Review of a minibinder against Nitrospirota FliJ

A tyrosine stood out on the target's binding surface, a large ring with a hydroxyl tip on a helical face otherwise rich in alanine. The target was the flagellar protein FliJ from Nitrospirota, and its partner was a 78-residue minibinder. All structures and effects described here were predicted, and none was measured.

Target sequence: MKLDAVRRYRAQVEDLLRMDLLHARQNLQDAESAYQALDEQARMTAERYVAKASSGIVLEEFLEWQVTCDAEAVLLTQAWQAECRCREEWHQKQQELQLAMQERRTLDRLAERLRQQQRVIQYRAEQSQMDESARRTSGISRSHNS

Starting binder sequence: MSKLEIQIANGEMVASVYKEQGKEEKAKELEEVIEKVKKSSPKEAKEIAQRRIDEVEEKYGFVLDGAIINLKAMVKVL

Backbone model:
């Protein structure tokens, strides 16, 4: 009873960690998608500048392009840092789940050993009871047990 | 004005902007490439620009940088 209650609690903890891992994975995927979109935007900004520069570009145009590029670079850096934080959180949740699974397996092995011990105790008690009954009835040799 | 002359003018303008912004090392690096390009045929200039792009991208990956993007424009038109 007490061991089964602890095992149920550990299974609940494991289930909660599985949900946390799922959310961390989704957050990481969202951050990856956000970075990829900004990276694609930056590459398109570069391509547009290359096309304009091919026919010559004046100072004012370059300075406006430079402001745009600087802003996009900041967004890329921020998105990369957010992705790194999400990846670290996802790794941390994987480790927490793995430890919880190991602890549950340890309790499962203990529960199986205790069940095996209980079966042996009960088997020996039944053997002793059958042996005592045969001894007391003296001369009655038929056993009911299979 | 030739396509090469346009790109040299673009590069000199970008280097001048970097100097005004206090980015002396970027300006110097770009000026060195432009000076080699001035002494080169269009075919040689394309190769020089491409080598510089490859050096930067091998070390840093994609960069949203005015100097590298101007060299990409030079490669495209030559």
């Amino acid at each position: 009873m007490k061991l089964d209650a602890v095992r149920r609690y550990r299974a609940q903890v494991e289930d909660l960690l599985r949900m946390d891992l799922l959310h961390a994975r989704q957050n990481l995927q969202d951050a990856e998608s956000a970075y990829q979109a900004l990276d694609e935007q930056a590459r398109m900004t570069a391509e547009r500048y290359v096309a304009k520069a091919s026919s010559g570009i004046v100072l004012e145009e370059f300075l406006e392009w430079q402001v745009t590029c600087d802003a996009e670079a900041v967004l890329l850096t921020q998105a990369w840092q957010a992705e790194c934080r999400c990846r670290e959180e996802w790794h941390q949740k994987q480790q927490e789940l793995q430890l919880a699974m190991q602890e549950r397996r340890t309790l499962d092995r203990l529960a199986e050993r205790l069940r095996q011990q209980q079966r042996v105790i009960q088997y020996r008690a039944e053997q002793s009871q059958m042996d005592e009954s045969a001894r007391r009835t003296s001369g009655i040799s038929r056993s009911h047990n299979s | 004005m030739s396509k090469l002359e346009i790109q040299i003018a673009n590069g000199e303008m970008v280097a001048s902007v970097y100097k005004e912004q206090g980015k002396e090392e970027k300006a110097k690096e770009l000026e060195e490439v432009i000076e080699k390009v001035k002494k080169s045929s269009p075919k040689e200039a394309k190769e020089i620009a491409q080598r510089r792009i490859d050096e930067v991208e091998e070390k840093y990956g994609f960069v949203l940088d005015g100097a590298i993007i101007n060299l990409k424009a030079m490669v495209k038109v030559l």

That tyrosine, Y49, lay in a site formed by two target helices and the G56–V58 loop between them. In the starting model, the binder's helix 4 ran along target A46, Y49, V50, A53 and S54, with binder N70 hydrogen-bonded to Y49. Helix 1 met the target's loop and the helix after it, while the binder's loop residues F62 and L64 lay near target A42 and A46. Each mutant was made from the best design so far, called the incumbent, and compared with it.

1. I69L, in binder helix 4, was expected to improve binding. The isoleucine had rested against target A46 and Y49, and the leucine kept those contacts while also reaching V50 and W65. Leucine branches farther from the backbone and generally suits a helix better, so it probably settled more comfortably into this hydrophobic patch. The mutant became the incumbent.

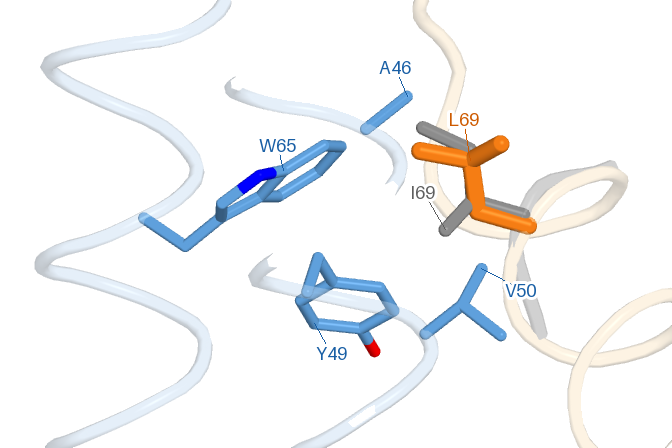
Binder I69L beside target A46, Y49, V50 and W65, with the old side chain in gray, the new one in orange and target residues in blue. Throughout, dashed lines are the polar contacts of just the one model drawn; a bond that most other predictions lack is treated as absent in the text.

2. The predicted summary for N10Q, in helix 1, was a neutral change. Like the asparagine, the glutamine hydrogen-bonded to the backbone of target A53 and I57 and leaned on I57. It added a nonpolar contact with A53, while binder A73 lost touch with target V50. The longer amide apparently did the same job as the shorter one, and N10 stayed.

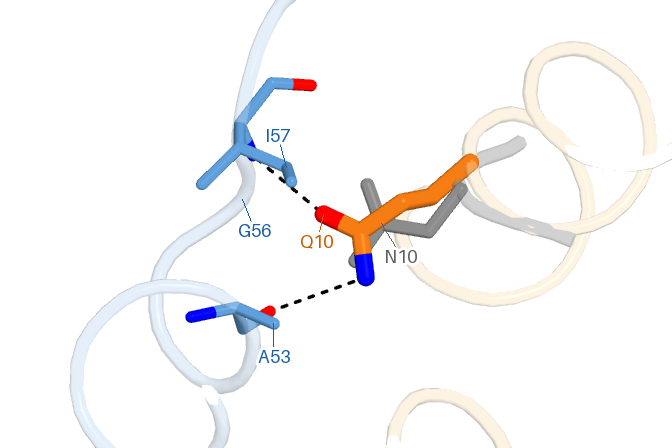
Binder N10Q with target A53, G56 and I57.

3. The computed verdict on M13Q, also in helix 1, was that it greatly weakened binding. The methionine had nestled among target I57, L59 and F62, whereas the glutamine touched only L59. Binder N10 also lost its hydrogen bond to the target's I57 backbone, and binder N70 lost both its hydrogen bond and its packing with target Y49. The two side chains are similar in length, so the likely problem was a polar amide in a greasy cluster. M13 was retained.

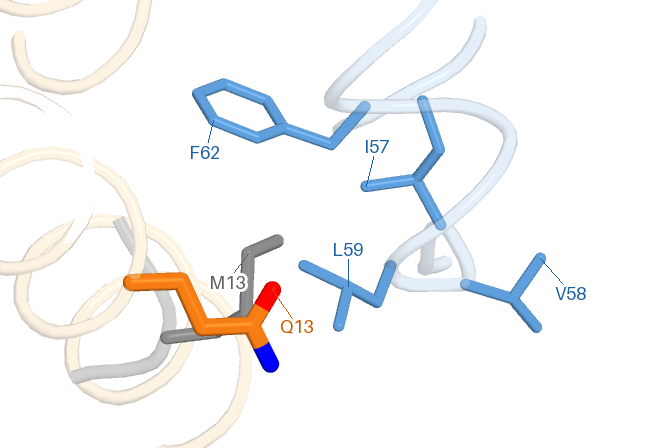
Binder M13Q with target I57, V58, L59 and F62.

4. With K76S in place near the end of helix 4, predicted binding was about the same as for the incumbent. The lysine had only grazed target V50, A51 and S54, and the serine formed a hydrogen bond to S54. Such a bond at the edge of an interface competes with water, which may be why it brought no clear benefit. The substitution was not adopted.

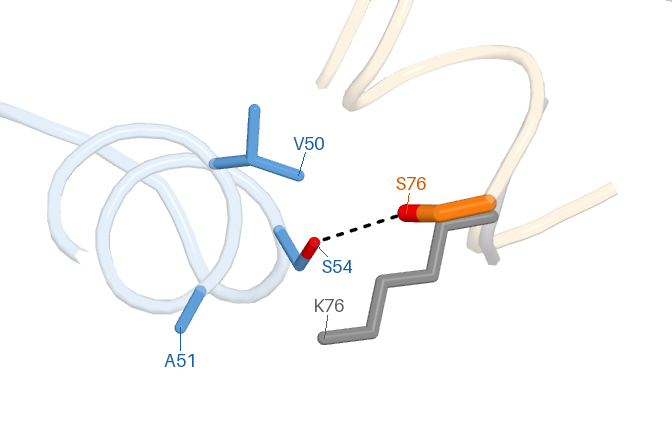
Binder K76S with target V50, A51 and S54.

5. After F62D, in the binder's loop, the mutant showed a large loss in predicted affinity. The phenylalanine had covered target A42, R43 and A46. With aspartate there, the binder could not be placed reliably on the target, so its new contacts were unknown. Although target R43 might seem to invite an acid, the result suggested that this patch needed a broad nonpolar surface over the alanines and the arginine's stem. The binder kept F62.

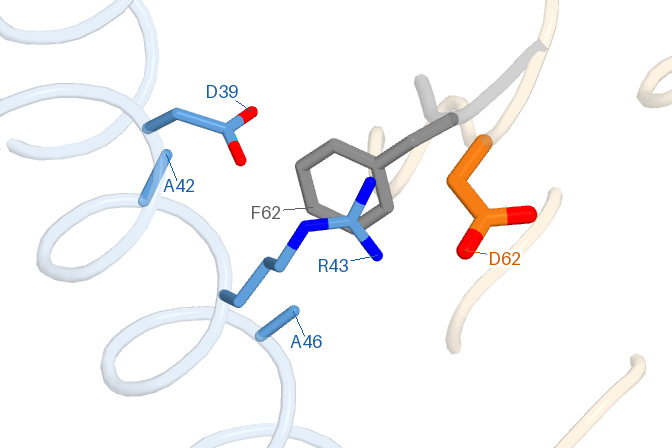
Binder F62D, laid onto the earlier design's pose, with target D39, A42, R43 and A46.

6. N70D, applied to helix 4, yielded a binder predicted to be equivalent to the incumbent. Both asparagine and aspartate lay against target Y49 and hydrogen-bonded to it. A tyrosine hydroxyl can donate a hydrogen bond to either an amide oxygen or a carboxylate, which plausibly made the two interchangeable here. N70 remained.

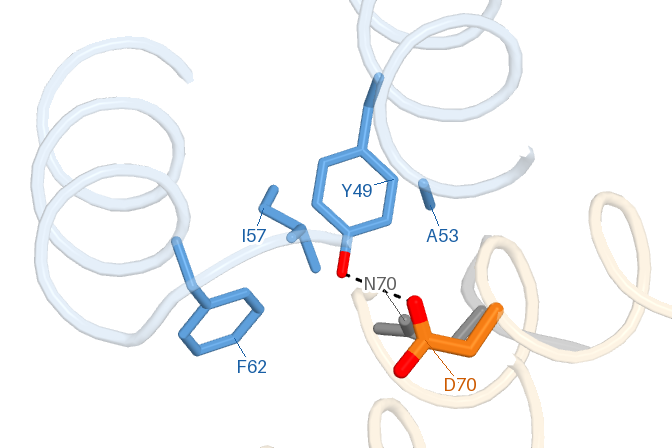
Binder N70D with target Y49, A53, I57 and F62.

7. L64M, in the binder's loop, was expected to leave binding as it was. The leucine had touched target A42, A46 and C69, and the methionine kept A42 and C69 while trading A46 for T45. This stretch of small target side chains seemed to accept either hydrophobic shape, and the incumbent kept its leucine.

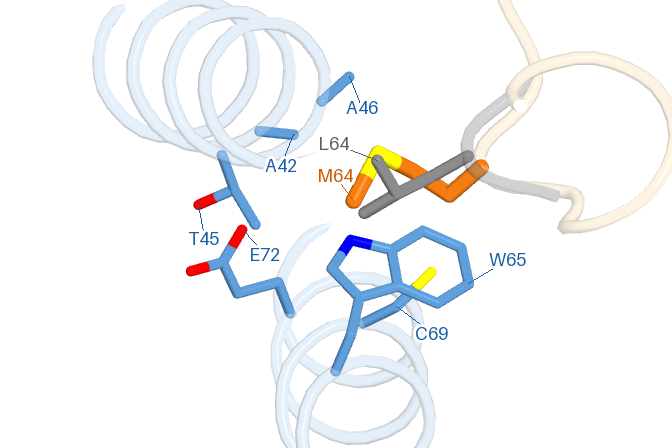
Binder L64M with target A42, T45, A46, W65, C69 and E72.

8. For L69Y, in helix 4, the predicted result was a setback. The tyrosine still met target A46 and Y49 but gave up the leucine's contacts with V50 and W65. Elsewhere, binder Q7 lost its hydrogen bond to the target's S54 backbone, binder F62 left target A46, and binder N70 lost its hydrogen bond to target Y49. These scattered losses suggested that the ring was too bulky for the space and shifted the binder. L69 stayed.

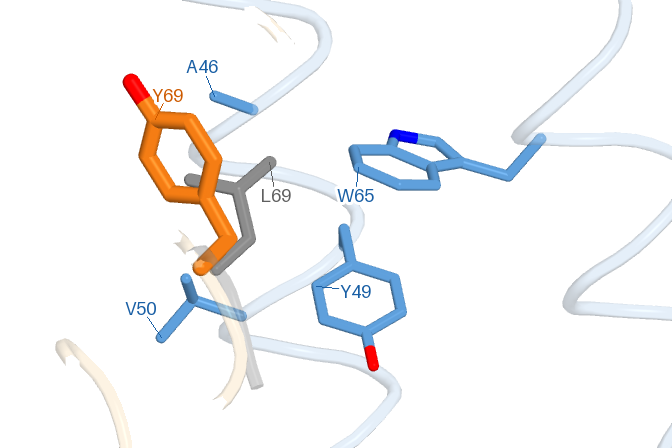
Binder L69Y with target A46, Y49, V50 and W65.

9. The modelled effect of V17S, in helix 1, was to weaken binding. The valine had pressed against the target's F62, while the serine made no lasting contact with the target. The hydrogen bond from binder Q7 to the target's S54 backbone also disappeared, as did the hold of binder N70 on target Y49. A small polar side chain probably left the target's phenyl ring less well covered and loosened the fit. V17 was kept.

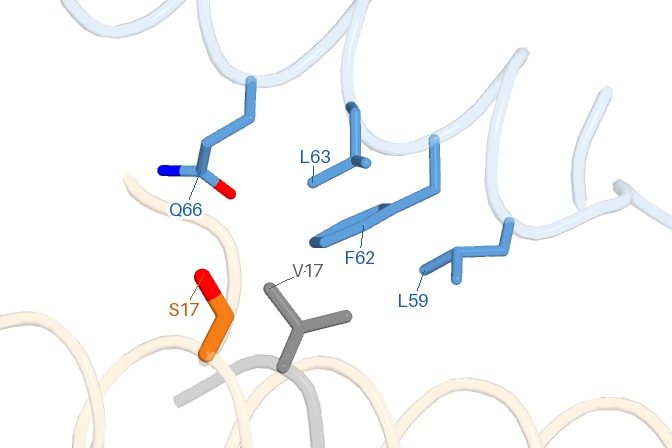
Binder V17S with target L59, F62, L63 and Q66.

10. With N10D in helix 1, computed binding roughly matched that of the incumbent. The aspartate lost the asparagine's hydrogen bond to the backbone of target A53, kept one to the I57 backbone, and lay against G56 and I57. A carboxylate can accept a hydrogen bond from a backbone NH but cannot donate to a carbonyl, which could explain that pattern. Asparagine, glutamine and aspartate all reached the I57 backbone, suggesting that this was the more useful link. N10 again stayed.

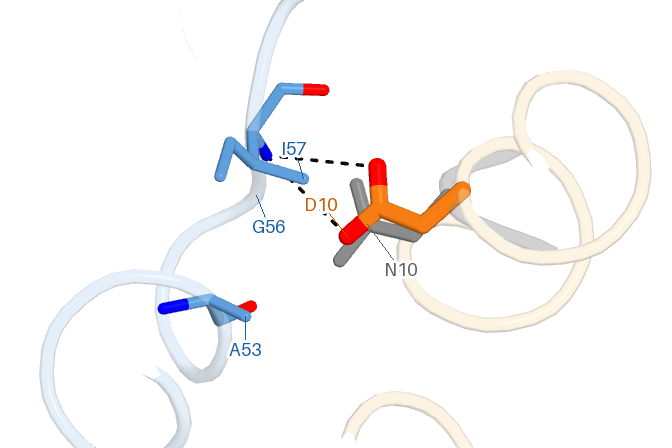
Binder N10D with target A53, G56 and I57.

11. After Q7M, early in helix 1, predicted affinity was on a par with the incumbent's. The glutamine had hydrogen-bonded to the backbone of target A53 and S54, where the target's helix ended, and the methionine simply rested on S54. Those hydrogen bonds therefore appeared dispensable, at least when another flexible side chain took their place. The substitution was not carried forward.

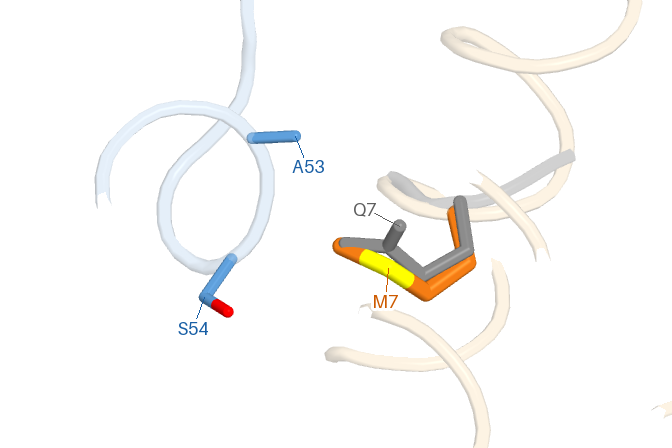
Binder Q7M with target A53 and S54.

12. E58A, in helix 3, gave a mutant modelled to bind about as well as the incumbent. Neither the glutamate nor the alanine had any persistent contact with the target. Removing a charge away from the interface seemed to matter little, and E58 was left in place.

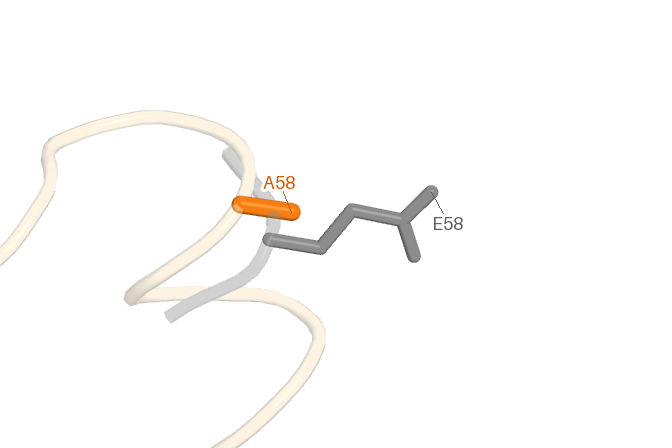
Binder E58A, with no target residue close enough to be drawn.

13. Q7F, in helix 1, was expected to weaken binding. The phenylalanine replaced the glutamine's hydrogen bonds to the backbone of target A53 and S54 with nonpolar contacts to the same residues. Binder N70 also lost its hydrogen bond and packing with target Y49. Since methionine had been tolerated here without those backbone bonds, their loss alone was an unlikely cause. More probably, the rigid ring fitted poorly against the end of the target's helix and nudged the binder aside. Q7 was retained.

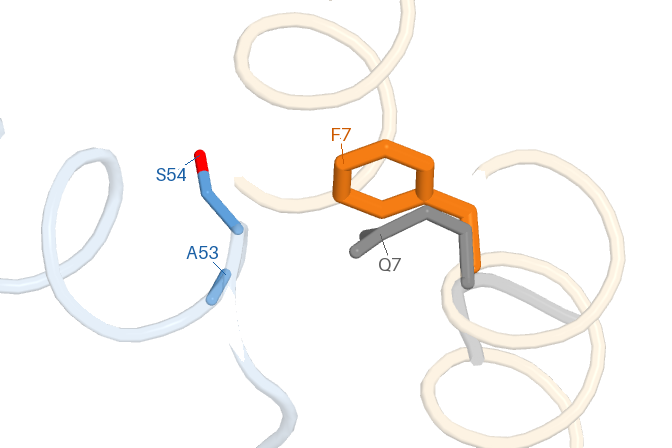
Binder Q7F with target A53 and S54.

14. In summary, G66M, in helix 4, was a predicted improvement. The glycine had only brushed target F62 and W65, whereas the methionine reached in among target Y49, F62, W65, Q66 and C69. It apparently filled a vacant, largely aromatic pocket between the two target helices, and replacing glycine may also have steadied the binder's helix. Binder M13 lost its contact with target I57, but any cost was outweighed. This mutant, carrying both I69L and G66M, became the incumbent.

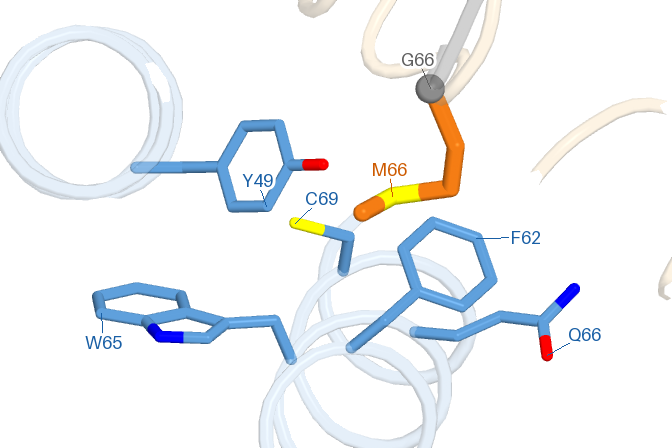
Binder G66M with target Y49, F62, W65, Q66 and C69.

15. The prediction for V33I, in helix 2, was that it left binding unchanged. Neither valine nor isoleucine engaged the target. Binder L69 regained a contact with target V50 that had lapsed in the incumbent's model, but this brought no evident advantage. V33 stayed.

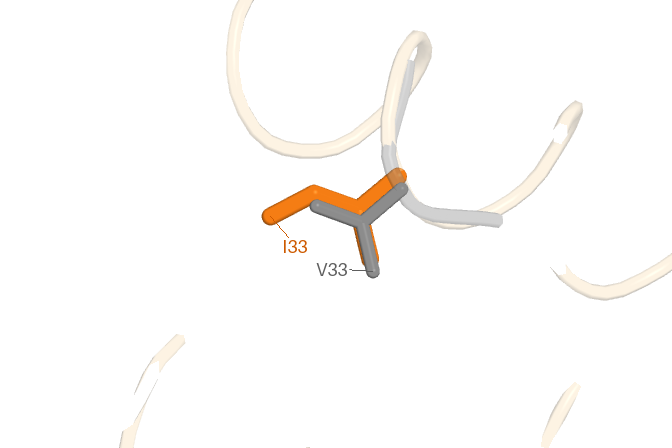
Binder V33I, with no target residue near enough to be shown.

16. With A67E in helix 4, binding was predicted to be about the same as the incumbent's. Although it sat next to binder M66, this position made no stable target contact as either alanine or glutamate, so the new charge probably found nothing on the target to attract or repel. Binder V17 picked up target L63 and binder K76 picked up target V50, with no clear effect on the outcome. A67 was kept.

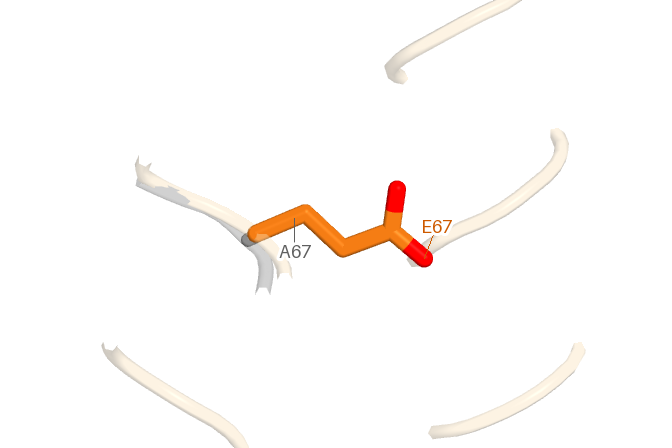
Binder A67E, with no target residue within drawing range.

The best design overall was mutant 14, which differed from the start only by I69L and G66M. It was predicted to bind far better than the starting design, and its interface was modelled with confidence.

Final binder sequence: MSKLEIQIANGEMVASVYKEQGKEEKAKELEEVIEKVKKSSPKEAKEIAQRRIDEVEEKYGFVLDMAILNLKAMVKVL

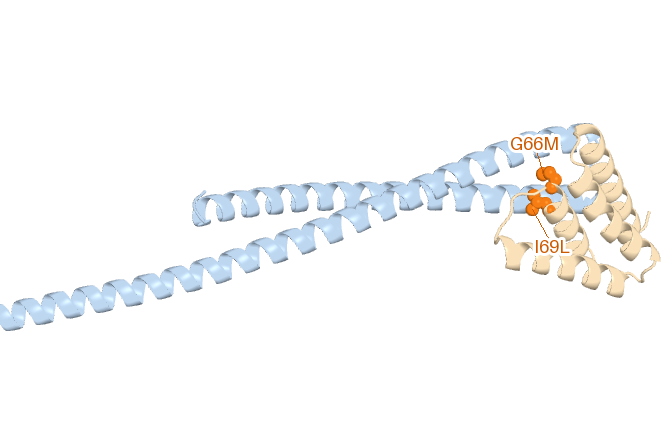
The whole final complex, with the target in pale blue, the binder in pale orange and the side chains changed by G66M and I69L as orange spheres.

For this target, the predictions favored well-fitted hydrophobic side chains around its Y49 and F62. Methionine at binder position 66 filled the pocket lined by those residues and target W65. Leucine at binder position 69, against target A46 and Y49, did better than isoleucine or tyrosine, although its extra contacts with V50 and W65 did not persist in the final model. Binder M13 and V17 supplied nonpolar cover for the target's F62, with M13 also meeting L59. The binder's own F62 covered target A42, R43 and A46, and nearby binder position 64 accepted leucine or methionine.

The polar positions were more permissive. Binder position 70 took asparagine or aspartate as a partner for target Y49, and that hydrogen bond was missing in every weaker mutant that could be placed on the target, though its loss may have been a symptom of poor fit. Binder position 10 took asparagine, glutamine or aspartate to reach the target's I57 backbone, and position 7 took glutamine or methionine. The substitutions tried at binder positions 33, 58, 67 and 76 offered no predicted gain. The predictions argued against aromatic rings at binder positions 7 and 69, against serine at 17, and most strongly against exchanging the hydrophobic residues at 13 and 62 for polar or charged ones.